Design review of a nanobody against ribosomal protein eS17

The target, small ribosomal subunit protein eS17 from Nitrososphaerota: MDRIRRISQTLLQRYPDRFTTDFEKNKEVLSELTIISSKTLRNHIAGYITKTLKTGSEEKEVIEAEAQAVQ

The starting nanobody (VHH): QVQLVESGGGLVQSGDSLRLSCTASGRDFIVIYMGWYRQAPGKRRELVADISLGGSTNYADSVKGRFTISRDNTKDTVYLQMNSLKPEDTAVYYCNAKVDGSSRNYWGKGTQVTVSS

Modelled complex:
């Protein structure tokens, strides 16, 4: 569902420098920055944030390479 | 599916202090902002104080220096300490919680604060 995505994107927008590609650190950061109803929800959000940052870095690199190739 | 429960309101005299509490409960929720708004009869609801749960605070000019918003990191609770209360502070005080700043707001039912001279 899109709920985890919306929450994760909100957190990334509000705290762009607090999250990393390290899942365990992201769990700790999330616990500091939020009130959250369960560990399961925290872990899902932290996992999504971690994956988004890894995937986002890869996509950004590909887009920049393609743009340079086109002129 | 978050419920916000306020407590700590009441009738006090000018110059007194009160502490309001707001506890978040429920299932499948996350909150990143909490705050207090108030509404006096015949007036619009106005921001009193808010806190980003990462620690940043913001206050209405009319309460700066008298009110303090804080969070207990070990509990799902945010507090509003109200010192040097004035009759002008008389209002219903509402707890508010947000996952993002603009799209989904959760509100408590409110608690009455009445300050007599």

The site combines helical surface with loop. The target's helices supply nonpolar I7, L11, L33 and I45 along with basic R3, R6 and R14, and its loops supply Y15 and the stretch from T34 to S38. Residues are numbered sequentially along each chain, with no antibody scheme. All structures and binding outcomes here are computed, not measured.

At the start, the binder's CDR1 lies along that stretch, with F29 and V31 forming backbone hydrogen bonds to target S37 and I35. Binder D28 makes a salt bridge with target R3, and binder I30 rests against target I7, T34 and I36. In CDR2, L53 meets target T34 and I35. Every change below is in the binder, and each step is compared with the reference, meaning the best design so far.

D28N/L53N/D100L, placed in the starting design, shifts predicted binding unfavorably. The variant has no reliable placement on the target, so its contacts are unknown. D28N removes the charge that pairs with target R3, L53N puts a polar amide where leucine meets target T34 and I35, and D100L replaces a CDR3 residue that only grazes target T10. Either of the first two is a plausible cost, but their effects cannot be separated. The starting design remains the reference.

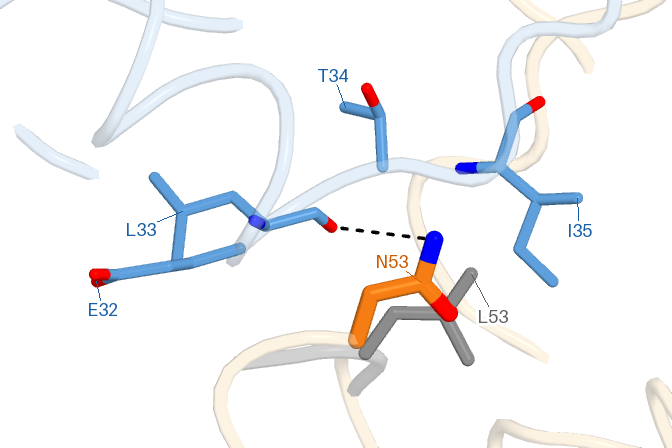
L53N beside target E32, L33, T34 and I35, with the old side chain in gray, the new one in orange and target residues in blue. These views use one predicted model apiece and draw its polar contacts as dashes; a bond that most other predictions lack is treated as absent in the text.

V31Y is a probable impairment. In the reference, this CDR1 valine pairs its backbone with that of target I35, whereas the tyrosine variant yields no trustworthy complex. Tyrosine has the same backbone groups to offer, so the difficulty may be fitting a large ring where the chains run close together. Valine stays.

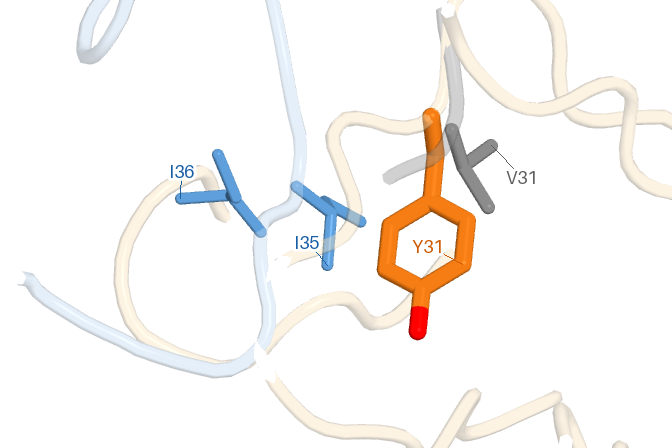
V31Y near target I35 and I36, with the variant laid onto the earlier design's pose.

When I30F/S52E/D100F is modeled, the complex is greatly stabilized. In CDR1, F30 keeps the isoleucine's contacts with target I7, T34 and I36 and also reaches L11 and I45, suggesting that the ring fills the nonpolar space between helices and loop more completely. In CDR3, F100 lies against target R6 and I7, where the aspartate only brushed T10. An aromatic face suits both an isoleucine and the long side chain of an arginine. In CDR2, E52 gives up the serine's hydrogen bond to target Y15 and makes only glancing contact with target R14 and L33.

The surroundings adjust too. Binder V31 gains a backbone hydrogen bond to target T34 and contact with target I35, and the binder's L53 backbone now bonds to target Y15. Binder I32, L53 and R71 lose their contacts with target L11, I35 and E32, respectively. The added nonpolar packing is a likely source of the gain, though no single change can be credited. All three are carried forward as the new reference.

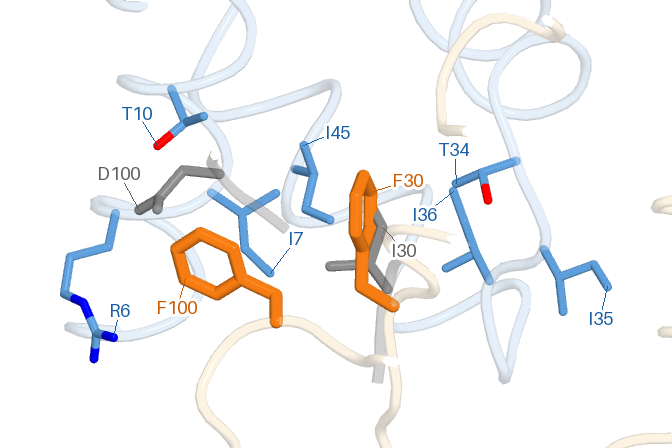
I30F and D100F among target R6, I7, T10, T34, I35, I36 and I45.

With R27G, binding rises, per the model. The arginine in CDR1 makes only marginal contact with target S37, while the glycine forms a backbone hydrogen bond to it. Next door, binder D28 trades its backbone bond to target S37 for a hydrogen bond to S38, and binder F29 loses contact with target I35. Glycine may let the loop settle more comfortably, and shedding a positive charge near a basic surface may also help. R27G joins the reference.

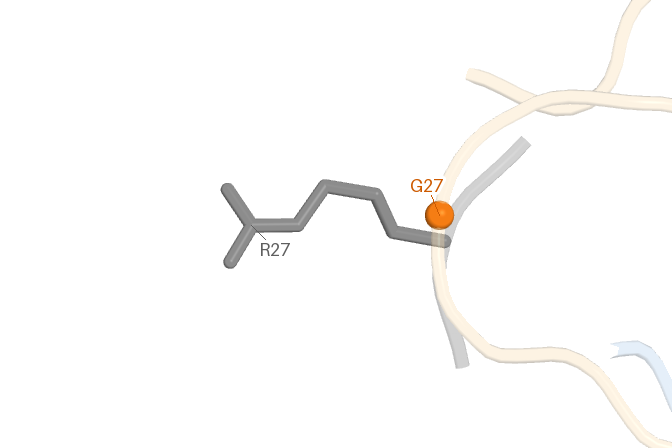
R27G, with no target residue close enough to be drawn.

D28W, placed in this reference, shifts predicted binding unfavorably. The tryptophan finds target T40 and L41, but it forfeits the salt bridge and backbone hydrogen bond to target R3 and the hydrogen bond to S38. The new packing apparently does not repay the loss of those polar interactions, and the change is dropped.

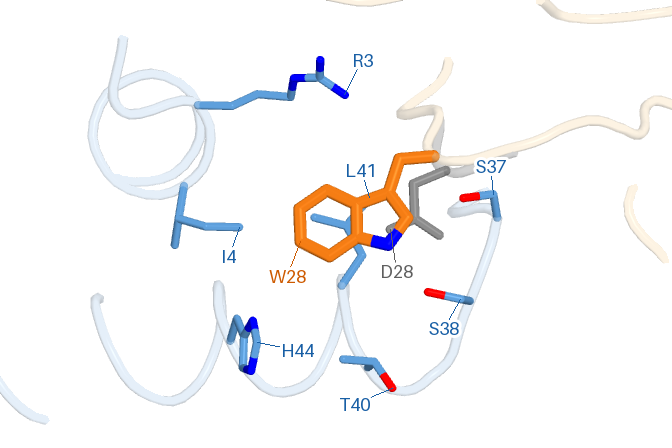
D28W with target R3, S37, S38, T40 and L41.

G54Y is a probable impairment, and a large one. This CDR2 glycine makes a backbone hydrogen bond with target L33. Tyrosine preserves the bond and adds contact with target Y15, R18, V29 and L33, while binder F100 picks up target T10. However, the binder's L53 backbone loses its bond to target Y15. The extra contact may come at the price of distorting CDR2, and glycine stays.

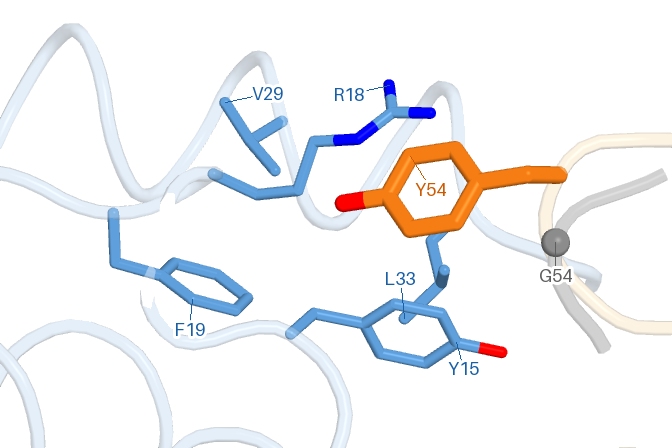
G54Y among target Y15, R18, F19, V29 and L33.

When F29V is modeled, the complex is destabilized. The backbone hydrogen bonds from this CDR1 position to target S37 survive, but the phenylalanine's packing against S37 is gone. Valine appears too short to cover that part of the loop, so the reference keeps F29.

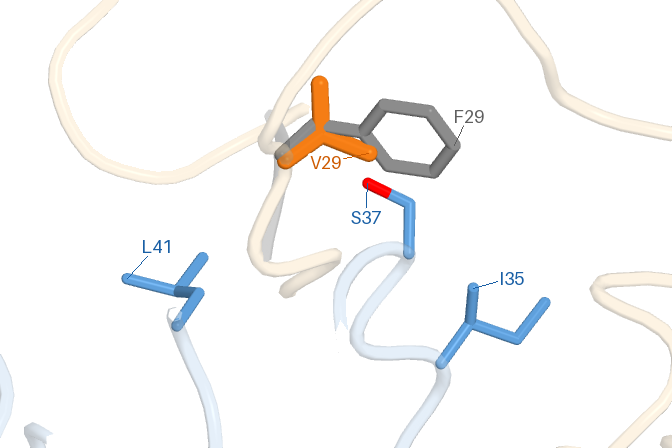
F29V near target I35, S37 and L41.

With G54A, modeled binding drops sharply. Alanine retains the backbone bond to target L33 and touches target Y15, and binder F100 again reaches target T10, but binder L53 comes away from target L33. A methyl group and a whole ring both do serious harm here, each disturbing the neighboring leucine. This suggests that the turn needs a backbone shape or closeness of approach that only glycine allows. The change is not kept.

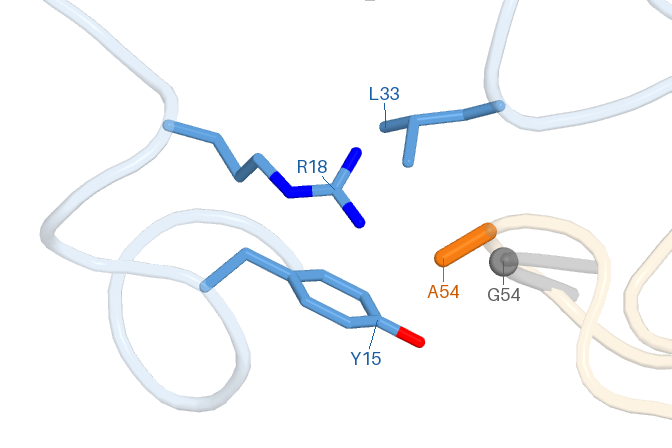
G54A beside target Y15, R18 and L33.

N105D, placed in the reference, shifts predicted binding favorably. Neither residue at this CDR3 position makes a persistent contact with the target, so the contacts do not explain the gain. Longer-range attraction to the target's basic residues is one possibility. N105D is carried forward.

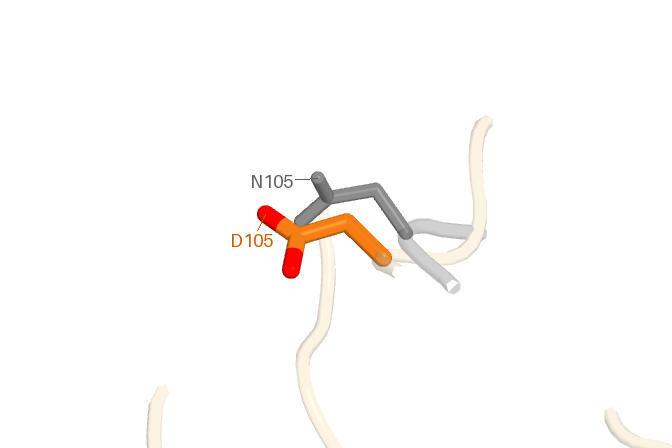
N105D, with no target residue near enough to appear.

F29Y/M34F/G54L is a probable severe impairment, with no dependable bound arrangement to inspect. F29Y adds a hydroxyl to the ring that covers target S37, and M34F enlarges a CDR1 residue that only skims target I35. G54L puts a side chain on the turn beside target L33. The earlier glycine replacements make G54L the leading suspect, although this step does not isolate it. None of the three is kept.

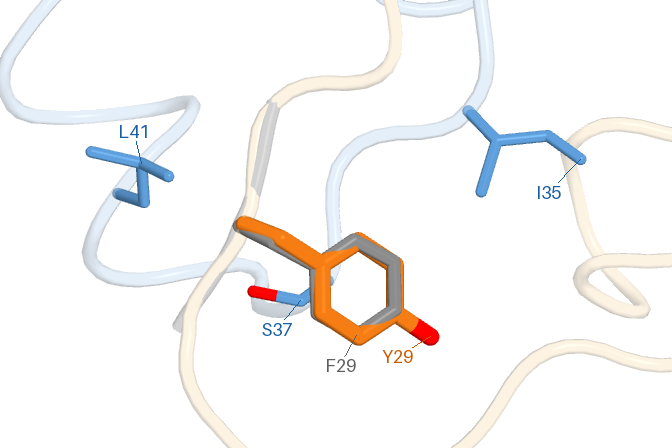
F29Y near target I35, S37 and L41.

When D28R is modeled, the complex is strongly destabilized. Arginine keeps the backbone hydrogen bond to target R3 but loses the aspartate's bond to target S38. It also brings a positive charge close to that target arginine, which probably adds repulsion. New contacts from binder R71 to the target's E32 backbone and from binder F100 to target T10 do not make up the difference, and D28 stays.

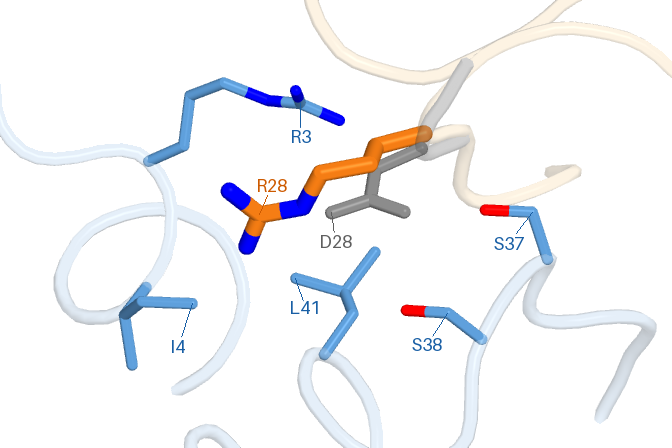
D28R with target R3, I4, S37, S38 and L41.

With F100L, binding falls steeply, per the model. Leucine still meets target I7 but no longer lies against target R6, and binder D28 loses its backbone bond to target R3. Being nonpolar seems insufficient here, and the broad, flat ring may be what steadies the binder on this helix. The reference keeps F100.

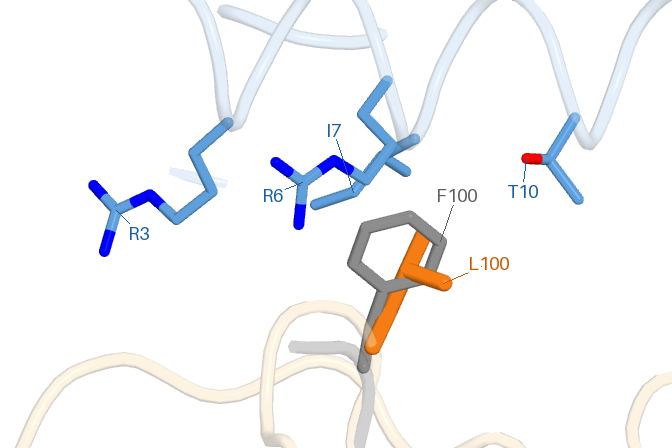
F100L beside target R3, R6, I7 and T10.

F29W, placed in the reference, shifts predicted binding very unfavorably. Tryptophan preserves the interactions with target S37 and extends onto I35 and I36. Binder D28 gains a hydrogen bond to target S37 and binder R71 meets target T34, but binder G27 loses its backbone bond to target S37. The larger ring may rearrange CDR1 at a net cost. Together with F29V, this points to a narrow size preference, and phenylalanine is retained.

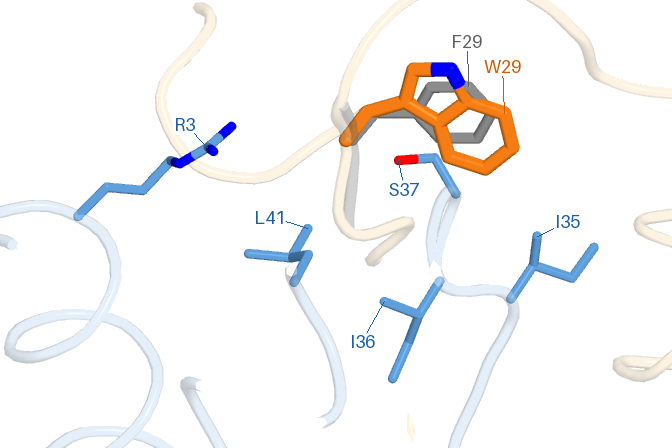
F29W among target R3, I35, I36, S37 and L41.

D28W/L53A/F100H is a probable major impairment, and the prediction cannot place this variant with any certainty. D28W is already unfavorable alone. L53A cuts back a leucine that in the reference nestles among target L11, Y15, L33 and T34, and F100H offers target R6 and I7 a smaller, more polar ring. Any or all of these could contribute, and the reference is unchanged.

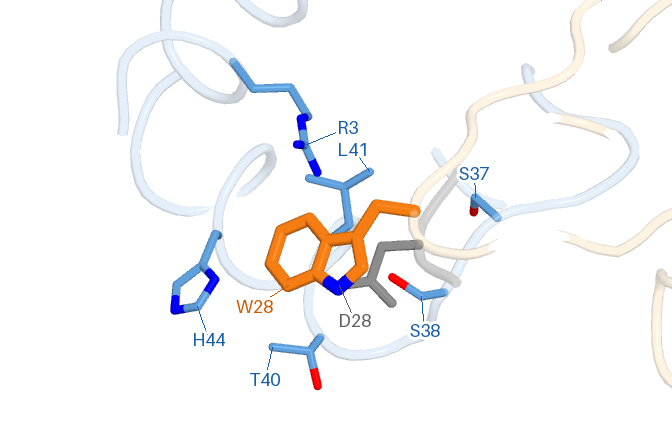
D28W near target R3, S37, S38, T40, L41 and H44.

When D28Y is modeled, the complex is greatly destabilized. The aspartate's hydrogen bonds to target R3 and S38 disappear, and the tyrosine finds no lasting contact in their place. Binder G27 also loses its bond to target S37. As with tryptophan and arginine, a bulky side chain seems unable to stand in for the small acidic one, so D28 remains.

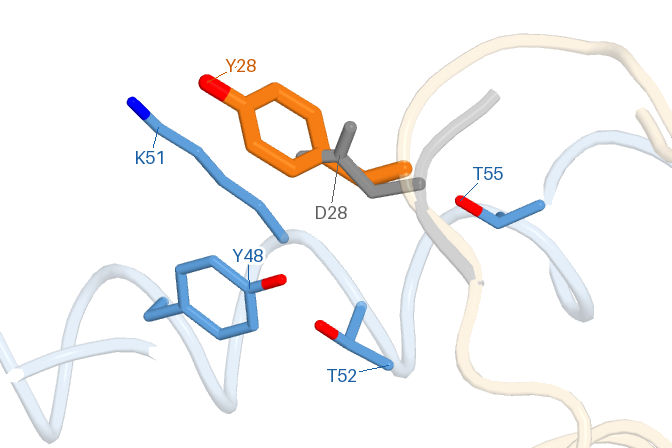
D28Y with target Y48, K51, T52 and T55, showing the old binder laid onto the new pose.

With G27R/D28R/L53N, modeled binding drops a long way, and no credible docked structure emerges. G27R undoes an earlier gain beside target S37, while D28R repeats a change that is costly alone. Together they bring positive charge toward a basic surface. L53N also makes the residue facing target L11 and L33 polar. How the loss divides among them is unknown, and all are discarded.

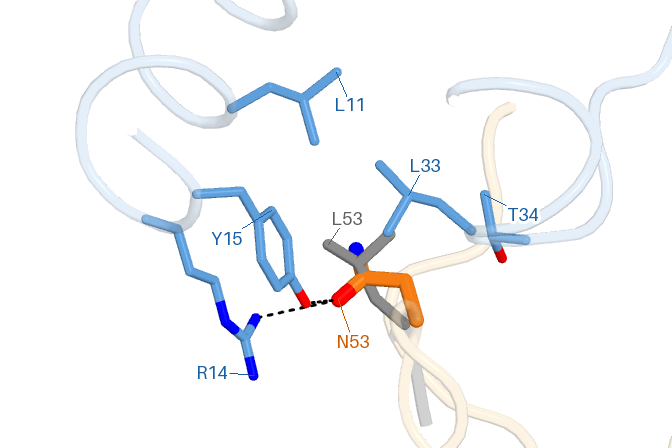
L53N among target L11, R14, Y15, L33 and T34.

F100M, placed in the reference, shifts predicted binding unfavorably. Methionine keeps target I7 and reaches T10, but like leucine it loses target R6. Its longer reach may explain why the penalty is milder than for leucine, while both results suggest that the ring's contact with the arginine matters. Phenylalanine stays.

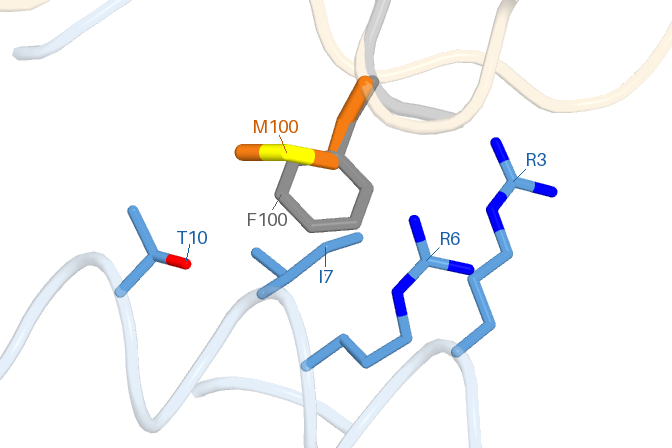
F100M beside target R3, R6, I7 and T10.

The best design overall is R27G/I30F/S52E/D100F/N105D. It is predicted to bind far better than the starting nanobody, and its interface is modeled with confidence.

Its sequence: QVQLVESGGGLVQSGDSLRLSCTASGGDFFVIYMGWYRQAPGKRRELVADIELGGSTNYADSVKGRFTISRDNTKDTVYLQMNSLKPEDTAVYYCNAKVFGSSRDYWGKGTQVTVSS

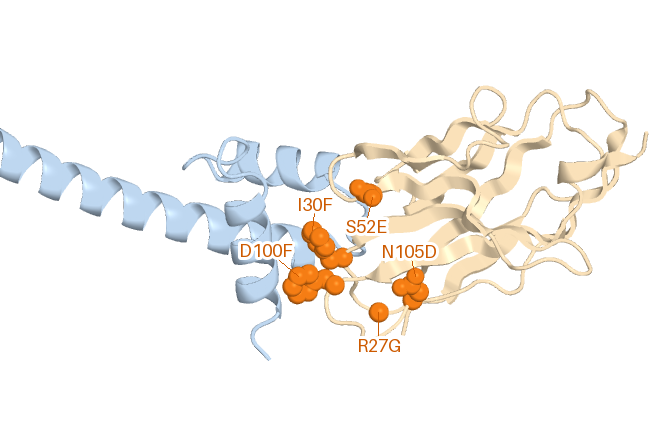
The whole final complex, with the target in pale blue, the binder in pale orange and the side chains that differ from the start as orange spheres.

The predictions favor a binder whose CDR1 backbone pairs with the target loop, through G27 and F29 at target S37 and V31 at target T34 and I35. Along this stretch they favor glycine at binder position 27, a small acidic residue at 28 beside target R3 and S38, phenylalanine over valine or tryptophan at 29, and valine over tyrosine at 31. Binder F30 occupies the nonpolar patch formed by target I7, L11, I36 and I45, although its benefit is seen only alongside other changes. At binder position 100, phenylalanine spanning target R6 and I7 does better than leucine or methionine.

In CDR2, the favored design has glycine at 54 and leucine at 53 against target L11, Y15 and L33, though the leucine is only ever replaced in combination. Binder framework residues R71, N73 and D76 complete the interface around target S31 to I35 and are untested. Aspartate at binder position 105 is favored without a steady contact, and the separate value of binder E52 is unknown. The predictions argue against a side chain at binder position 54, arginine at 27 or 28, and large rings at 28 or 31. They also argue against bulk that gains contact at the expense of existing hydrogen bonds.